The binder covers a patch of CutA, an archaeal divalent-cation tolerance protein, where a strand with several hydrophobic side chains runs on from a loop, beside a helix bearing both charged and nonpolar residues.

Target sequence: MNPVVVITTCPKGQGDKLKEKIVKRKLGACVSIFQVKSTYWWQDNITSDNEDMLIIKTLDEKLEALFGLFKEIHPYTVPEFIVIPVKIVGPYLKWLKEVLTENPQNKT

Starting minibinder, 73 residues: SLAELAAEVEDRIRRFFGPDVELLSMRATRENGVTTFDVEFRDPDNPSEPVHAQFVFDEDGSLSAYIFFHRRR

A model of the two together, with the target as the first chain:
Amino acid sequence: MNPVVVITTCPKGQGDKLKEKIVKRKLGACVSIFQVKSTYWWQDNITSDNEDMLIIKTLDEKLEALFGLFKEIHPYTVPEFIVIPVKIVGPYLKWLKEVLTENPQNKT
Amino acid sequence: SLAELAAEVEDRIRRFFGPDVELLSMRATRENGVTTFDVEFRDPDNPSEPVHAQFVFDEDGSLSAYIFFHRRR
Repeated sequence: MNPVVVITTCPKGQGDKLKEKIVKRKLGACVSIFQVKSTYWWQDNITSDNEDMLIIKTLDEKLEALFGLFKEIHPYTVPEFIVIPVKIVGPYLKWLKEVLTENPQNKT
Repeated sequence: SLAELAAEVEDRIRRFFGPDVELLSMRATRENGVTTFDVEFRDPDNPSEPVHAQFVFDEDGSLSAYIFFHRRR
């Protein structure tokens, strides 16, 4: 069971619903939301949008189910899904694993 | 090896999108020991535009980050 951080963006104001579903379905132990302004190329033009950015702390074994939830309810058709393997120091890692699993055994 | 990393990249894509994805391109670049795969593929559940993926491996072959993304429509 390897800890990962997932980063995604969604339209401004729509992050709270996604955050609640992620935590309630035990697909993320903690979800934080930032207000951001994103600037990017879209159809040969530079575009800016106000967005919610979600930082999701979870386990590698949860990633497929989390992505499946995104395909169901994320406002974007193909949302960005940035996965960063991380090292978590101290008892926070144990807490995260306990929250997300009924059994400490990691199966992938 | 580059072949082993490419296989891991494809395996992860298929874990997220299923076995029926259509790989359109895969390119690997290596710079300062870091290997980056840039992949395009078609998701059968949303075939209208390719999904983009980037996988970054550090010098020791560890996966340091990856992303799936698509331009918004």

Nothing here has been assayed: every structure and every effect on binding is a model's prediction. Each variant edits the binder of the working design, the best so far, and is compared with it.

## Variant 1: helix and tail

With Glu4→Ala and His70→Gly, predicted binding outperforms the starting design, which has no reliable docked arrangement. Binder Gly70, in the C-terminal tail, forms a backbone hydrogen bond with target Val78, while Ala4 makes no lasting contact. Glycine may let the backbones approach, though neither edit is tested alone. This becomes the working design.

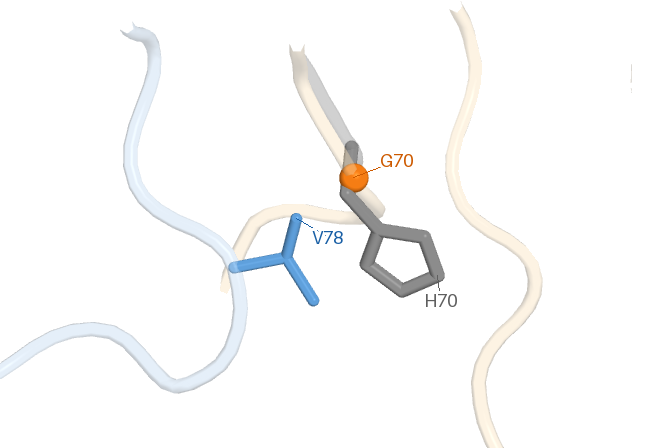
His70→Gly beside target Val78, with the old side chain gray, the new one orange and target residues blue. The close-ups each come from a single predicted structure, whose polar contacts are dashed; the text goes by what most predictions agree on, which may be fewer bonds.

## Variant 2: positions 50 and 54

The variant with Pro50→Ile and Gln54→Ile is predicted to bind more strongly than the working design. Neither position holds a target contact before or after, so the interface offers no explanation. Isoleucine suits strands and might steady the binder's sheet. Both edits are kept.

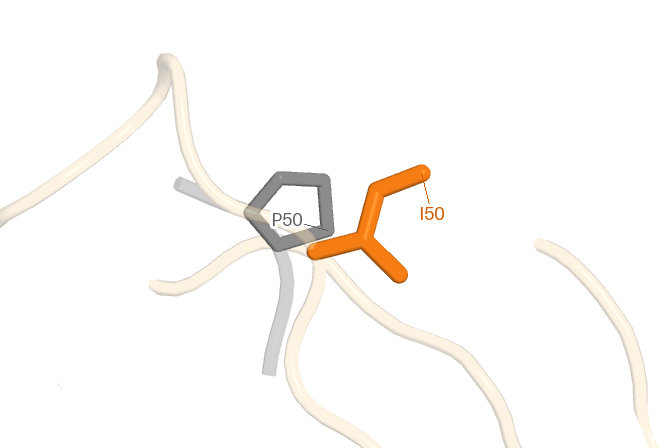
Pro50→Ile, with no target residue near enough to draw.

## Variant 3: positions 16 and 63

In simulations, Phe16→Met with Leu63→Ala is predicted to bind far less favorably, and no dependable complex emerges. The binder's Phe16, on its first helix, had nestled against target Leu63, Glu64, Phe67 and Phe81, whereas its own Leu63 only grazed target Pro85. Flexible methionine probably replaces the ring poorly, although the alanine may contribute. Both are dropped.

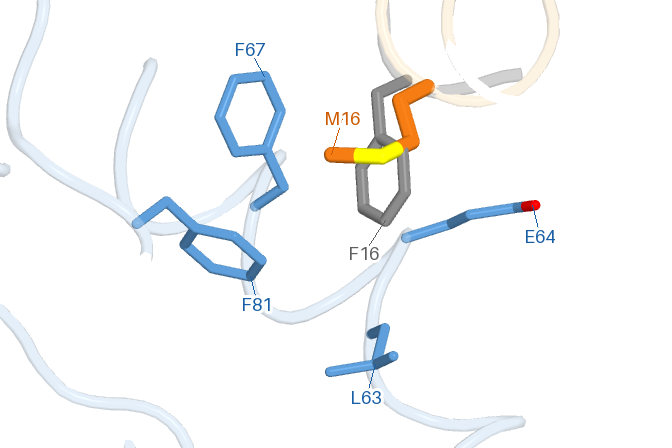
Phe16→Met laid onto the earlier design's pose, with target Leu63, Glu64, Phe67 and Phe81.

## Variant 4: fourth strand and terminus

Pairing Ala65→Val with Arg73→Asn leaves predicted binding about level. Binder Val65 rests against target Ile84, where alanine brushed Val83 and Pro85, and binder Glu49 gains contact with target Val78. Asn73 gives up arginine's salt bridge to target Glu51 and its packing against Tyr76. Gains and losses may cancel, and the working design stands.

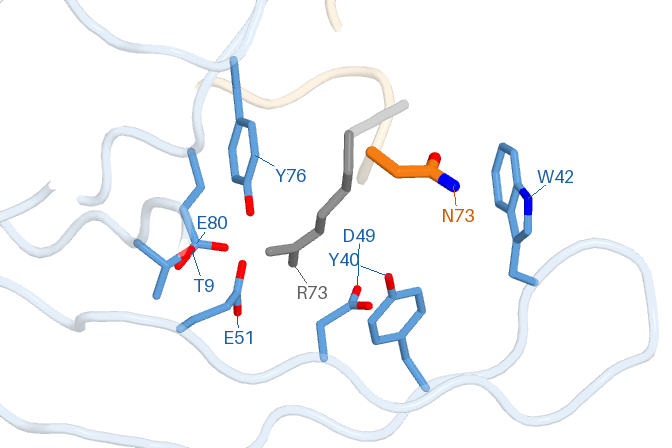
Arg73→Asn with target Thr9, Tyr40, Trp42, Asp49, Glu51, Tyr76 and Glu80.

## Variant 5: positions 64 and 67

With Ser64→Ala and Ile67→Ala, modelled binding surpasses the working design. On the binder's fourth strand, position 64 still skims target Ile84 and Pro85, and Ala67 meets target Ile82 as isoleucine did. Binder Glu49 also gains contact with target Val78. Less bulk may let the strands settle together. Both edits carry forward.

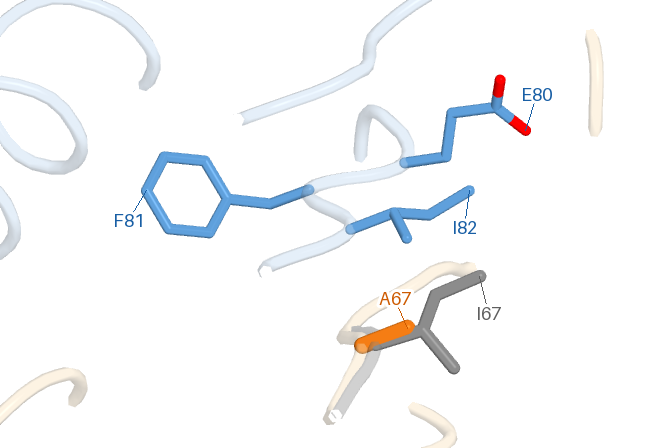
Ile67→Ala with target Glu80, Phe81 and Ile82.

## Variant 6: positions 66 and 67

The Tyr66→Trp, Ala67→Tyr variant is expected to bind much more weakly, and its placement becomes uncertain. Binder Tyr66 had packed against target Val83 and hydrogen-bonded to it backbone to backbone, while Ala67 lay against Ile82. Enlarging both neighbors plausibly crowds the paired strands, but the blame cannot be divided. Neither is retained.

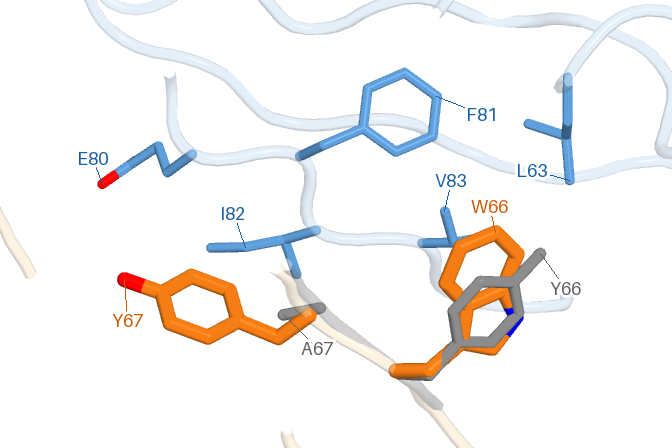
Tyr66→Trp and Ala67→Tyr with target Leu63, Glu80, Phe81, Ile82 and Val83.

## Variant 7: second and third strands

In the modelled complex, Val34→Ile with Phe57→Tyr binds about as favorably as the working design. These conservative edits engage no target residue before or after. A new hydrogen bond from binder Arg73 to target Tyr76 brings no evident benefit, and the edits are set aside.

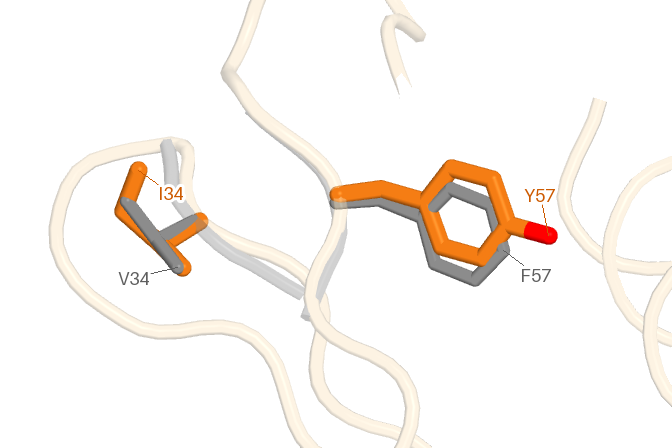
Val34→Ile and Phe57→Tyr, with no target residue in drawing range.

## Variant 8: two loops

Combining Val21→Ala and Asp58→Asn hardly moves predicted binding. Both binder loop positions stay free of persistent target contact, which fits the small effect of trimming one and neutralizing the other. The working design is unchanged.

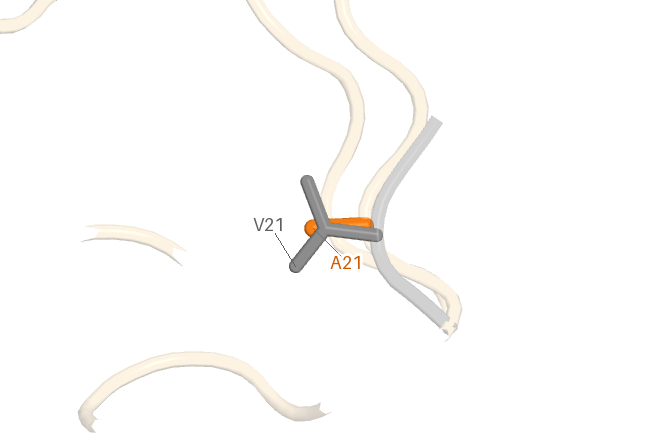
Val21→Ala, with no target residue close enough to show.

## Variant 9: positions 15 and 70

With Arg15→His and Gly70→Val, computed binding falls far below the working design. Binder His15 packs against and hydrogen-bonds to target Glu64, replacing a salt bridge. Val70 touches target Val78 but loses the backbone hydrogen bond. The salt bridge from binder Asp43 to target Lys71 also disappears, as does binder Glu49's contact with Val78. A side chain at 70 may displace the tail and nearby loop. Both edits are discarded.

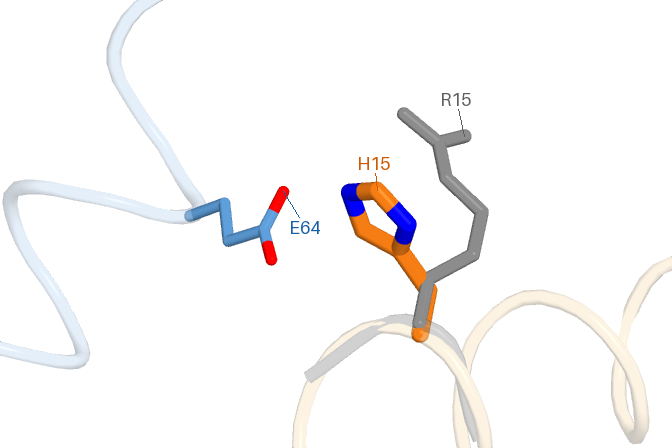
Arg15→His with target Glu64.

## Variant 10: positions 51 and 66

The Val51→Ser, Tyr66→Leu variant is predicted to bind far less strongly. Binder Leu66 preserves both the packing and the backbone bond with target Val83, and binder Phe68 gains contact with target Phe67. However, target Val78 loses its packing with binder positions 51 and 49 and its hydrogen bond to Gly70. This points to small, polar Ser51 as a poor partner for Val78, without clearing Leu66. Neither edit stays.

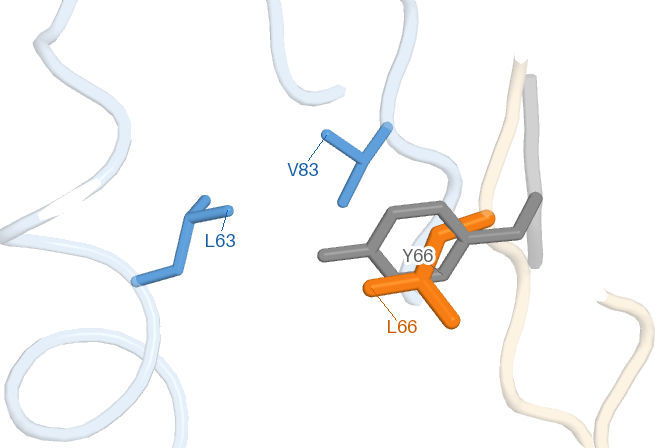
Tyr66→Leu with target Leu63 and Val83.

## Variant 11: along the fourth strand

The variant carrying Ala64→Leu, Ala65→Asp and Tyr66→Leu is computed to bind much less favorably, with no trustworthy docking. The binder's alanines had lightly touched the target's Val83–Pro85 stretch, and Tyr66 had paired with Val83. Since Leu66 maintained that pairing in variant 10, added bulk at 64 or charge at 65 may be what disrupts this nonpolar contact. All are dropped.

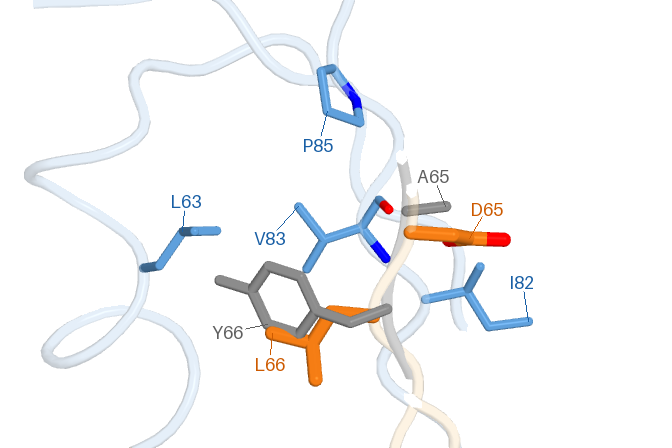
Tyr66→Leu and Ala65→Asp with target Leu63, Ile82, Val83 and Pro85.

## Variant 12: two arginines

Introducing Arg15→Ala and Arg72→Phe leaves expected binding roughly where it was. Binder Ala15 merely brushes target Glu64, its former salt-bridge partner. Phe72 exchanges bridges to target Glu51 and Glu80 for glancing contact with Tyr40 and Trp41. These charge pairs seem dispensable, perhaps because water competes for them, which makes Val70 the likelier cause of the loss in variant 9. The working design keeps its arginines.

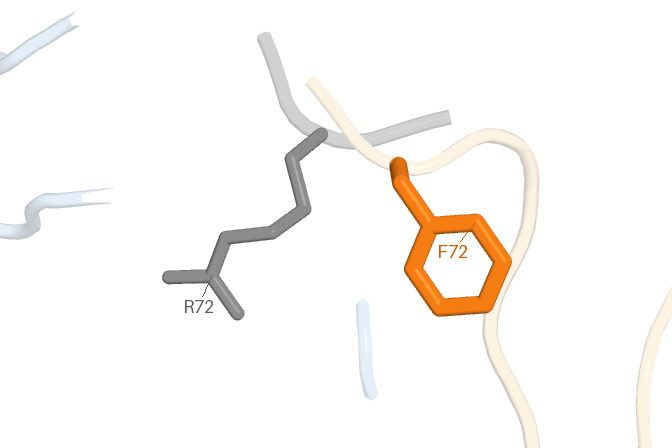
Arg72→Phe, with the old binder laid onto the new pose and no target residue near enough to draw.

## Variant 13: the tail

With Gly70→Trp and Arg73→Val, predicted binding greatly underperforms the working design, and the binder finds no convincing position. Its Gly70 had hydrogen-bonded to target Val78, while Arg73 by now only grazed target Trp42, Glu51 and Tyr76. Replacing Arg73 was tolerated in variant 4, so tryptophan's bulk is the stronger suspect. Both edits are rejected.

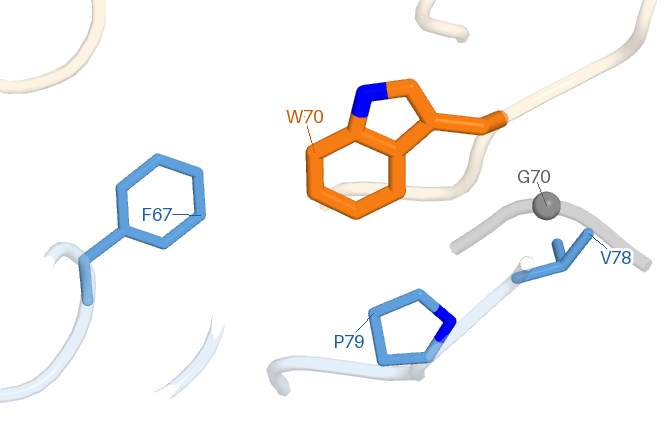
Gly70→Trp with target Phe67, Val78 and Pro79.

## Variant 14: positions 67 and 70

The Ala67→Ile, Gly70→Ser variant is modelled as binding less strongly. Binder Ile67 still meets target Ile82, and binder Arg72 gains contact with target Trp42. Ser70 touches target Val78 without glycine's backbone bond, suggesting that even a small side chain interferes. Restoring isoleucine partly reverses variant 5 and may also cost something. Neither is kept.

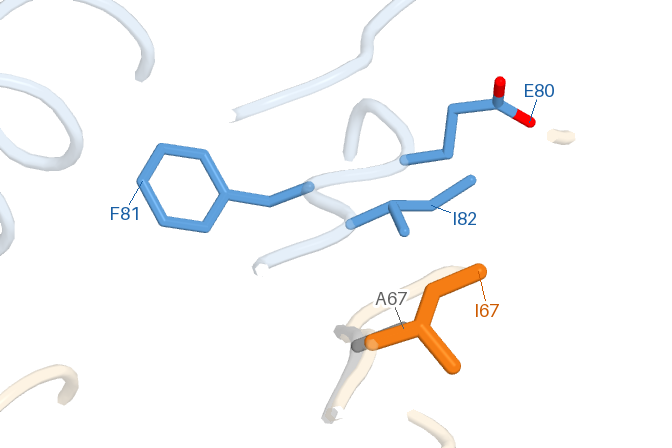
Ala67→Ile with target Glu80, Phe81 and Ile82.

## Variant 15: helix and loops

The variant with Asp11→Ser, Asn46→Arg and Asp58→Asn is predicted to bind more favorably than the working design. Binder Arg46 hydrogen-bonds to the backbone of target Thr77, which asparagine scarcely reached. Binder Glu49 gains packing with Thr77, Phe68 with target Phe67, and Arg71 a backbone bond with target Val78. Positions 11 and 58 make no sustained contact, so arginine's reach is a plausible, though unisolated, cause. All three edits join the working design.

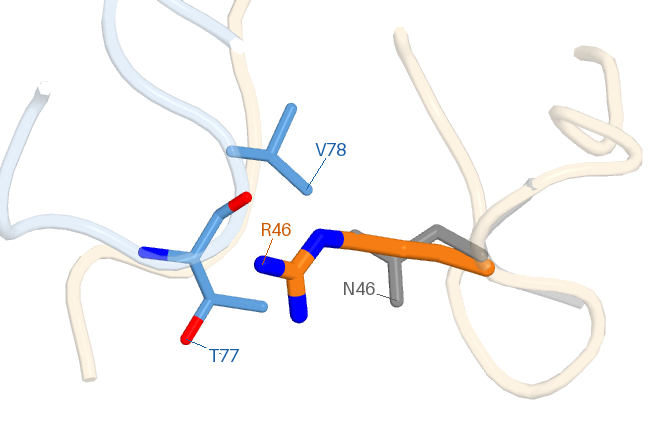
Asn46→Arg with target Thr77 and Val78.

## Variant 16: positions 40 and 63

Adding Glu40→Arg and Leu63→Ile improves predicted binding. Binder position 40, on the second strand, has no regular target partner either way, and Ile63 skims target Pro85 just as leucine did. The contacts do not explain the gain. Both edits are kept.

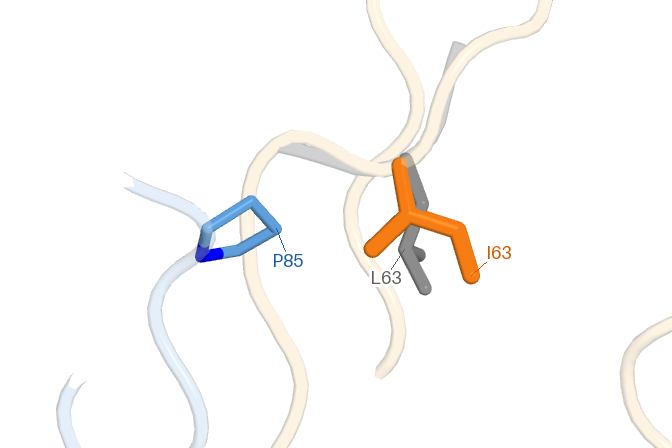
Leu63→Ile with target Pro85.

## What the predictions favor

Variant 16 is the best design overall, with a confidently modelled interface and predicted binding far better than the start.

Final sequence: SLAALAAEVESRIRRFFGPDVELLSMRATRENGVTTFDVRFRDPDRPSEIVHAIFVFNEDGSIAAYAFFGRRR

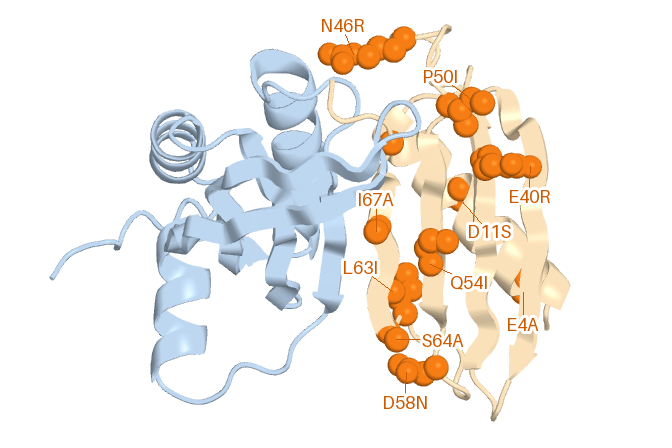
The whole final complex, with the target pale blue, the binder pale orange and side chains that differ from the start as orange spheres.

The predictions favor a binder that pairs its backbone with the target's strand and preceding loop. Binder Tyr66 bonds to target Val83, Phe68 to Phe81, Gly70 and Arg71 to Val78, and Arg72 to Thr77. Glycine is preferred at 70, and alanine suits 67, opposite target Ile82.

Nonpolar packing surrounds this pairing. An aromatic ring at binder 16 fits against target Leu63, Glu64, Phe67 and Phe81, while binder Phe17 meets target Phe67, Phe69 meets Glu80, and Val51 covers Val78.

At the rim, binder Arg46 reaches the backbone of target Thr77, and binder Asp43 and Asp45 pair with target Lys71. Salt bridges from binder Arg15, Arg72 and Arg73, to target Glu64, Glu51 and Asp49 respectively, appear more negotiable.

Since the edits came in groups, the cautions are inferences: avoid a side chain at binder 70, large residues at 64 and 67, tryptophan or leucine at 66, a negative charge at 65, a small polar residue at 51, and loss of the ring at 16.